# An antibody against a Methanomethylovorans RNA-binding protein

A lone tyrosine stands among the many lysines and arginines of our binding site. It belongs to the target, an RNA-binding protein involved in rRNA processing from Methanomethylovorans, of which this may be a single domain.

Target sequence: MRDMKRLGTVLHAFGNGTLIIQGDDKAPKGEKPHVNSSVMDKTVKRIGKVTNYFGPVANPYYTVKLDRKVNTLEARHYLNERLYVQ

The binder is an antibody Fv with a heavy chain (HC) and a light chain (LC).

Starting sequences: VH: QVQLQQSGPRLVRPSQTLSLTCAISGDSSSSSVKVDSWIRQSPSRGLEWLGRTVVIDEITNDYAVSVKSRITVNPDTSRNQFTLQLNSVTPEDTALYYCARIQKITSGGPPGFDYWGQGTLVTVSS VL: QSALTQPASVSGSPGQSITISCTGTSSDIGRYDYISWYQQHPDKAPKVLLYEVSKRPSGVSSRFSGSKSGNTASLTISGLQAEDQADYHCSSYATPTRFVFGGGTKLTVL

Structure prediction before any mutation:
Amino acid sequence: MRDMKRLGTVLHAFGNGTLIIQGDDKAPKGEKPHVNSSVMDKTVKRIGKVTNYFGPVANPYYTVKLDRKVNTLEARHYLNERLYVQ
Amino acid sequence: QVQLQQSGPRLVRPSQTLSLTCAISGDSSSSSVKVDSWIRQSPSRGLEWLGRTVVIDEITNDYAVSVKSRITVNPDTSRNQFTLQLNSVTPEDTALYYCARIQKITSGGPPGFDYWGQGTLVTVSS
Amino acid sequence: QSALTQPASVSGSPGQSITISCTGTSSDIGRYDYISWYQQHPDKAPKVLLYEVSKRPSGVSSRFSGSKSGNTASLTISGLQAEDQADYHCSSYATPTRFVFGGGTKLTVL
């Protein structure tokens, strides 16, 4: 069973179901999350998957595609929330 | 394997605080995620989830709306325990109280309550 | 009372299959697959039988299976045995503050 590891904090939420995550220095050092890694919120609810990353090597930005079940209004509630990857 | 051992008083007077402790042993997993809950059972309401503590890198507590104003659930990771405090009890709080742990966290989210304590019948009576 | 509706009782003979239903609202059960089933023998704590609708923990017999269609989840017990006589509870993790249970079903093995 994989642990939940800090991914970062939601910086932007777009209407097409994409979140931009700002990685932070509390995220695990070493191997970065893989594309298609499951993304969970702080209530241990799956909300989507990692689709890409970019920016600084130490603290990259991540893109997360929300599952179709997560509607646009729910997506905006994640602004500034911490997300985790499995 | 994983065992949850409950302790605490079985008789509580109305208006006082019900306090229970759940001690967890035998968990050999290396998971940093702990999802621990309190659930009660009575003939009139059946099983009723009261609240939980989620310990990842920080602590998040979630409480059922019906008890949110009166409940506190606290983890004590140094002792492998977590506690329930339910304030201002009435006879309606008489129930069999269980602690429970969600052990398997899948890519779809929390599955079910994998491990349960033995149960503590708490009576609220004058 | 219970957010999820189960029949109060069901019965079956040894060797037969029985199905227990669990019905709720779209928001409580239909939208998400965080559905679990628990078996409870007298004077014992509940024991998880299924999670995520149909997944079985290690050590749970393949005689127990689950499904969901619309707002109804179902537990099926095949090859019914005397030891299956117990109370059965469904549950759903609907929102962070809303873990709901069914009212329970007493299974009698005839």

Numbering runs sequentially along each chain, and residues without an HC or LC tag are the target's. Each variant is compared with the parent sequence, the best design so far. All structures and effects here are model predictions, untested by experiment.

## The first and third HC loops

What happens if we change S to A at HC position 32? Predicted affinity falls, and the parent sequence stays. HC S32 hydrogen-bonds to D3 through both backbone and side chain, whereas the variant cannot be placed reliably. The missing hydroxyl is a plausible cause.

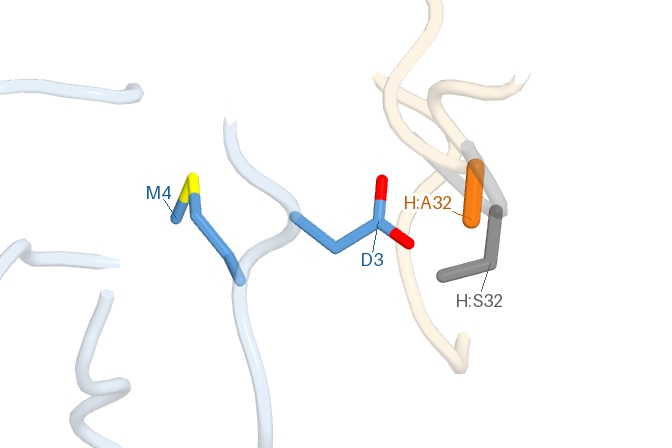
S to A at HC position 32 beside D3 and M4, with the old side chain gray, the new one orange and target residues blue. These views use one predicted model apiece and draw its polar contacts as dashes; a bond that most other predictions lack is treated as absent in the text.

How about I to Q at HC position 105? This lowers predicted affinity and is dropped. HC I105 rests against V44 while its backbone bonds to Q86. The variant has no dependable pose, but a polar amide may suit this spot less than a hydrocarbon does.

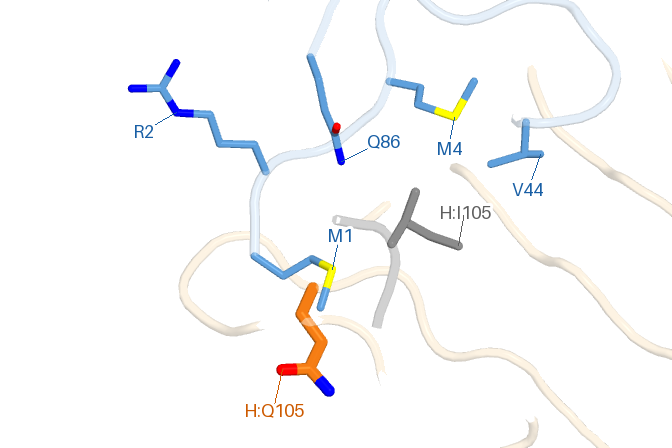
I to Q at HC position 105, laid onto the parent's pose near V44 and Q86.

Suppose we pair I to L at HC position 105 with P to I at HC position 110? Predicted affinity holds level, so neither is adopted. HC L105 only grazes V44 and Q86, while HC I110 meets V44 as the proline did. This nonpolar pair appears tolerated.

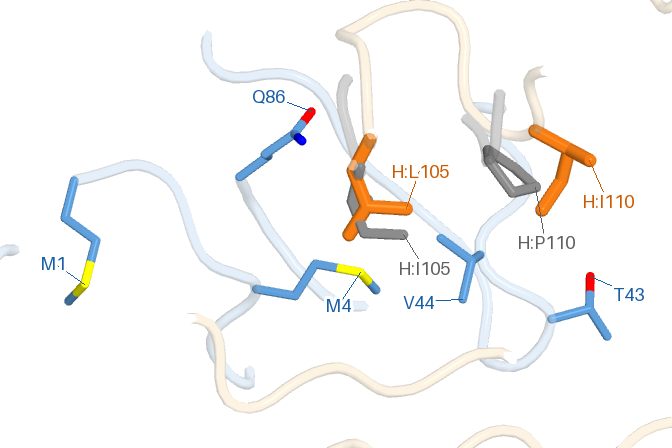
I to L at HC position 105 and P to I at HC position 110, with T43, V44 and Q86.

What does G to D at HC position 109 do? Predicted affinity drops, and glycine stays. HC G109 lightly brushes M40, V44 and R46, and the variant's placement is uncertain. Perhaps the loop needs glycine's small size or flexibility.

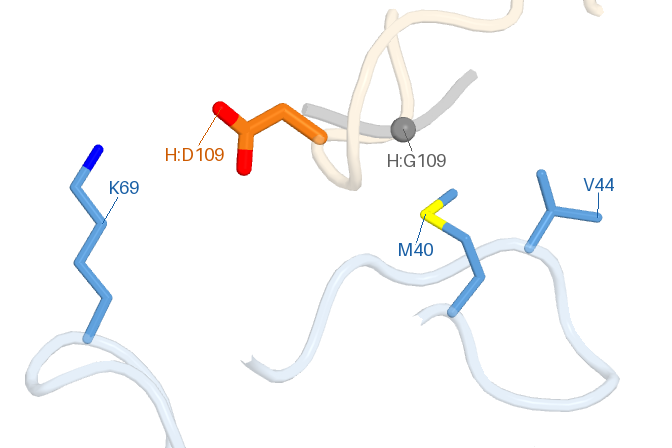
G to D at HC position 109, near M40, V44 and K69.

## The third HC loop and the LC loops

What follows from S to D at HC position 107 with T to N at LC position 97? Predicted affinity rises, and both enter the parent sequence. HC D107 loses the serine's backbone bond to S38 and only skims R2, S38, R46 and Q86. LC N97 brushes T43 and K45, where threonine had no stable contact.

Elsewhere, HC S31 and HC V33 now lie against M1, and HC S31 bonds to the R2 backbone. That closer fit, or an acid near two arginines, may help, but neither change can claim the gain alone.

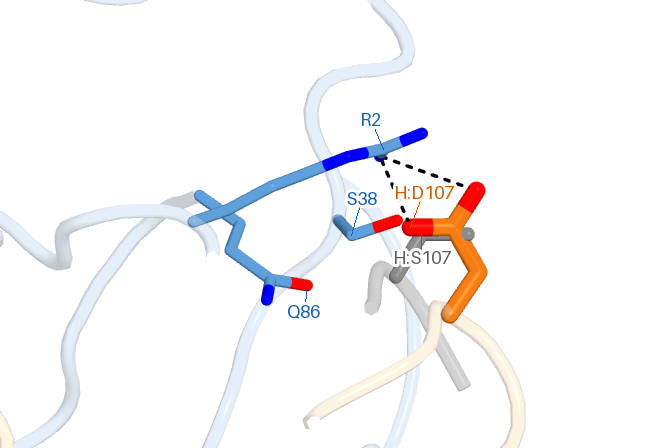
S to D at HC position 107, with R2, S38 and Q86.

What if we change Y to S at LC position 32 and Y to L at LC position 34? Predicted affinity falls sharply, so both tyrosines stay. In the parent, LC Y32 hydrogen-bonds to E74 and LC Y34 lies along K45, but the variant finds no convincing pose. Either tyrosine, or both, could be important.

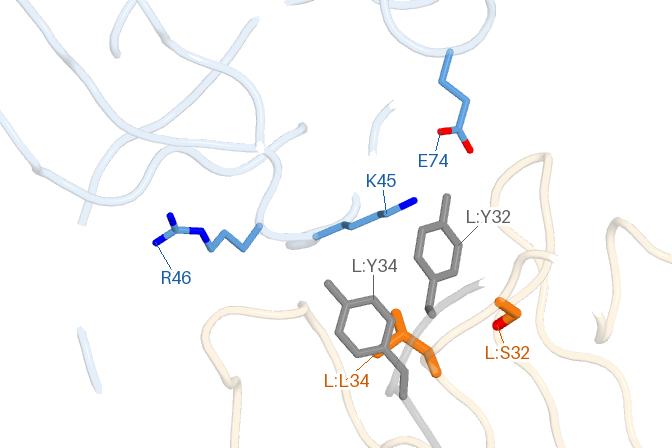
Y to S at LC position 32 and Y to L at LC position 34, with K45, R46 and E74.

## The target's N-terminus and charged flanks

How do V to I at HC position 33 and E to D at HC position 58 fare? Predicted affinity declines, and we discard the pair. HC V33 contacts M1 and M4, while isoleucine contacts D3 and M4. HC D58 keeps the salt bridges to R6 and R82 but loses glutamate's packing against R82. Even conservative changes can cost packing, which may explain the decline.

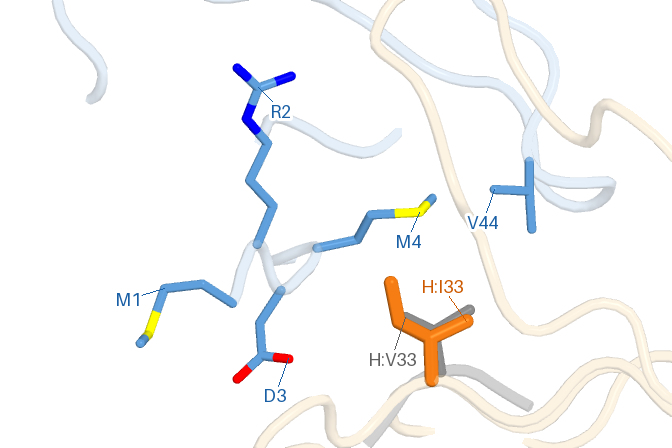
V to I at HC position 33, with M1, D3 and M4.

And S to I at HC position 31? Predicted affinity is about unchanged, so serine remains. Isoleucine leans on M1 and D3 but gives up the bond to the R2 backbone. The contacts of HC V33 with M1, LC Y32 with E74 and LC Y34 with K45 also vanish. New packing may offset these losses.

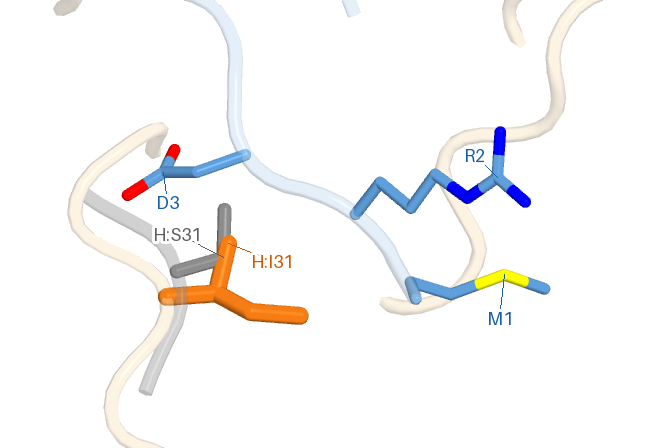
S to I at HC position 31, beside M1, R2 and D3.

What comes of V to Q at HC position 54 with R to S at LC position 31? Predicted affinity falls steeply, and neither is kept. HC V54 only brushes K42 and V44, while LC R31 rests on N71 and forms a salt bridge with E74. With no trustworthy pose for the variant, we cannot separate the lost arginine from the added glutamine.

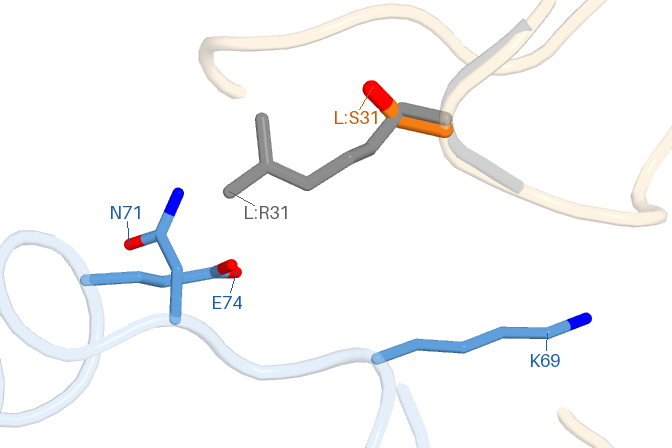
R to S at LC position 31, laid onto the parent's pose near K69, N71 and E74.

What would you expect from E to W at HC position 58 with I to Y at HC position 105? A large fall in predicted affinity rules them out. HC E58 pairs with R6 and R82, and HC I105 sits against M1 and V44. The variant cannot be docked with confidence, and lost charge and added bulk are both plausible causes.

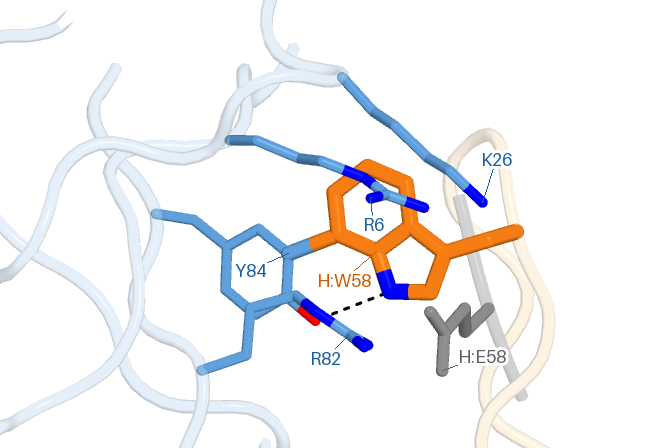
E to W at HC position 58, among R6, K26, R82 and Y84.

Does S to Y at HC position 31 with N to D at LC position 97 make a difference? Predicted affinity hardly moves, and the parent sequence stands. HC Y31 still contacts M1 and bonds to its backbone instead of R2's. LC D97 turns glancing contacts into packing with T43 and a salt bridge to K45.

HC D107 also engages S38 and R46, and HC P110 meets V44, but LC Y32 releases E74 and LC Y34 releases K45. New salt bridges need not bring a net gain.

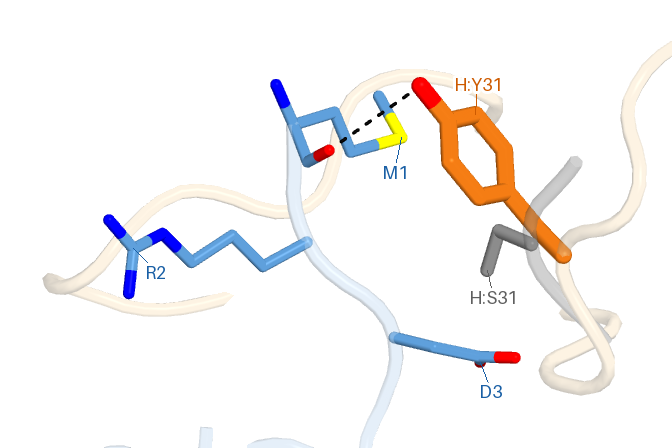
S to Y at HC position 31, beside M1, R2 and D3.

What about S to N at HC position 32? Predicted affinity rises, and asparagine joins the parent sequence. Its backbone keeps the bond to D3, while its side chain trades serine's bond to D3 for packing there and a bond to the M4 backbone. HC V33 also reaches V44. This change stands alone, and the amide's longer reach is a likely reason for the gain.

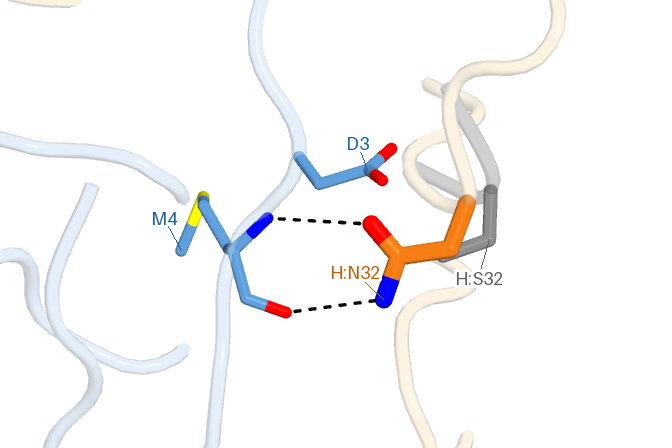
S to N at HC position 32, with D3 and M4.

Where does N to S at HC position 32 with T to D at LC position 95 take us? Predicted affinity goes down, and the variant is set aside. Serine regains its side-chain bond to D3 but loses M4. LC T95 had no lasting contact, whereas aspartate sits near the like-charged E74, so both changes may hurt.

HC R52 gains a bond to T43 and LC N97 to T43 and K45, while HC V33 leaves V44 and LC Y34 leaves K45.

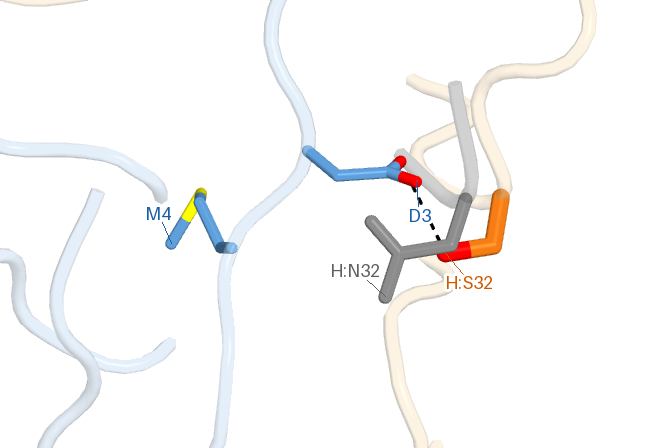
N to S at HC position 32, with D3 and M4.

## Around the LC loops and the third HC loop

What happens with I to M at HC position 102 and R to Q at LC position 31? Predicted affinity stays much the same, and neither is carried forward. Either HC residue merely grazes M1. LC Q31 loses arginine's salt bridge to E74 and keeps only faint contact with K69 and N71. Meanwhile, HC P110 gains K45 and HC V33 loses V44. That salt bridge seems dispensable here.

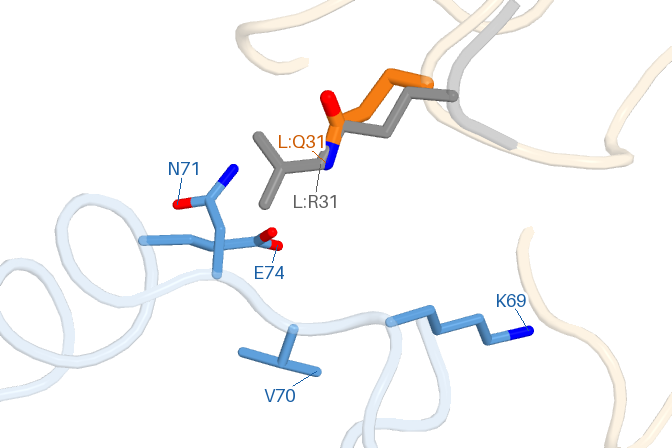
R to Q at LC position 31, near K69, N71 and E74.

Suppose N to S at HC position 32 comes with N to Q at LC position 97? Predicted affinity falls, so both asparagines stay. The M4 backbone bond disappears again, and LC Q97 loses the light contact with T43 and K45. HC R52, HC Q103 and HC P110 gain contacts, while HC V33 and LC Y34 lose some. Both returns to serine are consistent with a preference for HC N32.

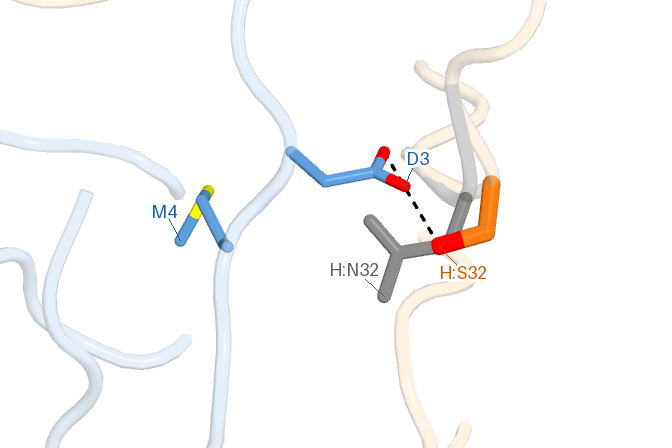
N to S at HC position 32, beside D3 and M4.

How do K to V at HC position 104 and Y to Q at LC position 93 turn out? Predicted affinity plunges, and both are rejected. HC K104 scarcely reaches M1, while LC Y93 hydrogen-bonds to T43. The variant's binding geometry is unresolved, so the cause could be the lost tyrosine, an altered HC loop, or both.

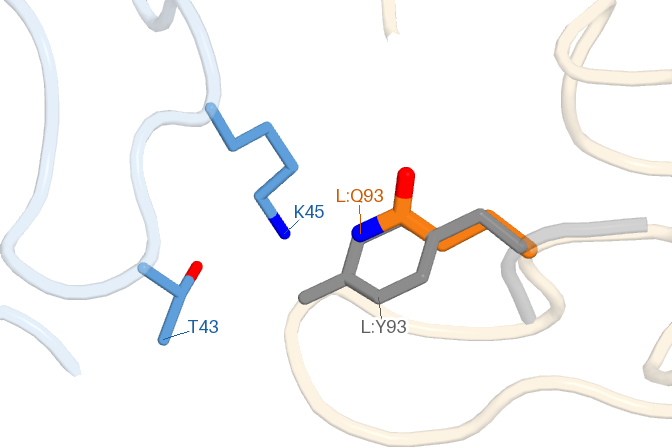
Y to Q at LC position 93, laid onto the parent's pose near T43 and K45.

And I to F at HC position 105 with G to P at HC position 112? Predicted affinity rises, and both are kept. Neither new residue touches the target consistently, although HC I105 had contacted M1 and V44. HC P110 gains K45, and HC V33 loses V44. The contacts do not explain the gain, though proline might stiffen the loop in a useful shape.

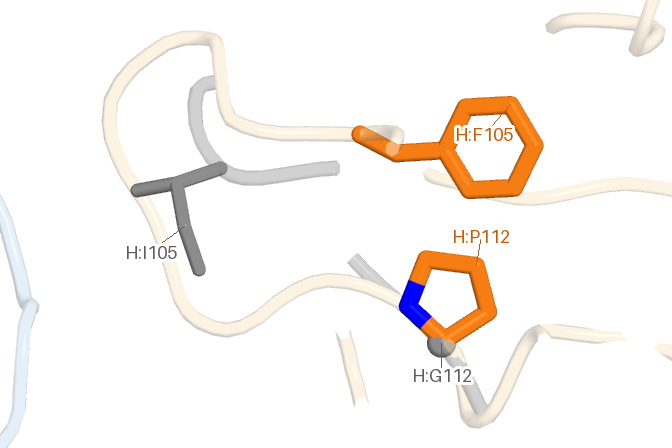
I to F at HC position 105 and G to P at HC position 112, with the old binder laid onto the new pose.

## The whole interface

The best design carries HC N32, HC F105, HC D107, HC P112 and LC N97. Its predicted affinity is far above that of the starting design, and its interface is modelled with moderate confidence.

Final sequences: VH: QVQLQQSGPRLVRPSQTLSLTCAISGDSSSSNVKVDSWIRQSPSRGLEWLGRTVVIDEITNDYAVSVKSRITVNPDTSRNQFTLQLNSVTPEDTALYYCARIQKFTDGGPPPFDYWGQGTLVTVSS VL: QSALTQPASVSGSPGQSITISCTGTSSDIGRYDYISWYQQHPDKAPKVLLYEVSKRPSGVSSRFSGSKSGNTASLTISGLQAEDQADYHCSSYATPNRFVFGGGTKLTVL

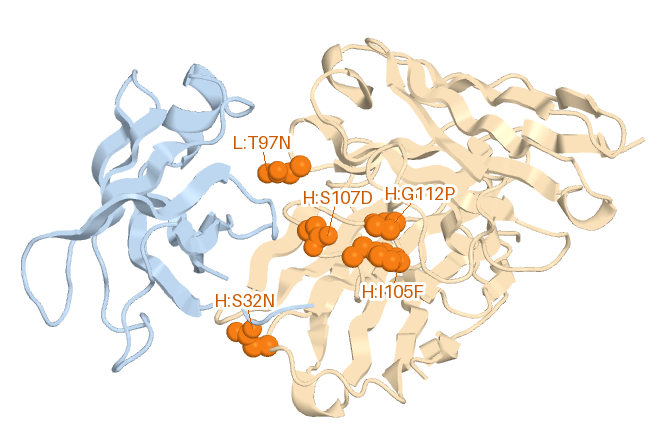
The final complex, with the target pale blue, the binder pale orange and side chains that differ from the start as orange spheres.

So what does this target want? At its N-terminus, the predictions favor asparagine at HC position 32, bonding to D3 and M4, beside a compact HC V33 against M1 and M4. On its strands, the model places acidic HC D57 and HC E58 against the basic patch around R6, with nonpolar HC I56 on Y84, though HC positions 56 and 57 are never varied.

The predictions also favor keeping tyrosines at LC positions 32, 34 and 93, facing E74 and K45, and a nonpolar residue at HC position 105. Much of that evidence comes from paired changes. They argue against alanine at HC position 32, glutamine at HC position 105 and aspartate at HC position 109, and more tentatively against replacing HC E58 or putting an acid beside E74.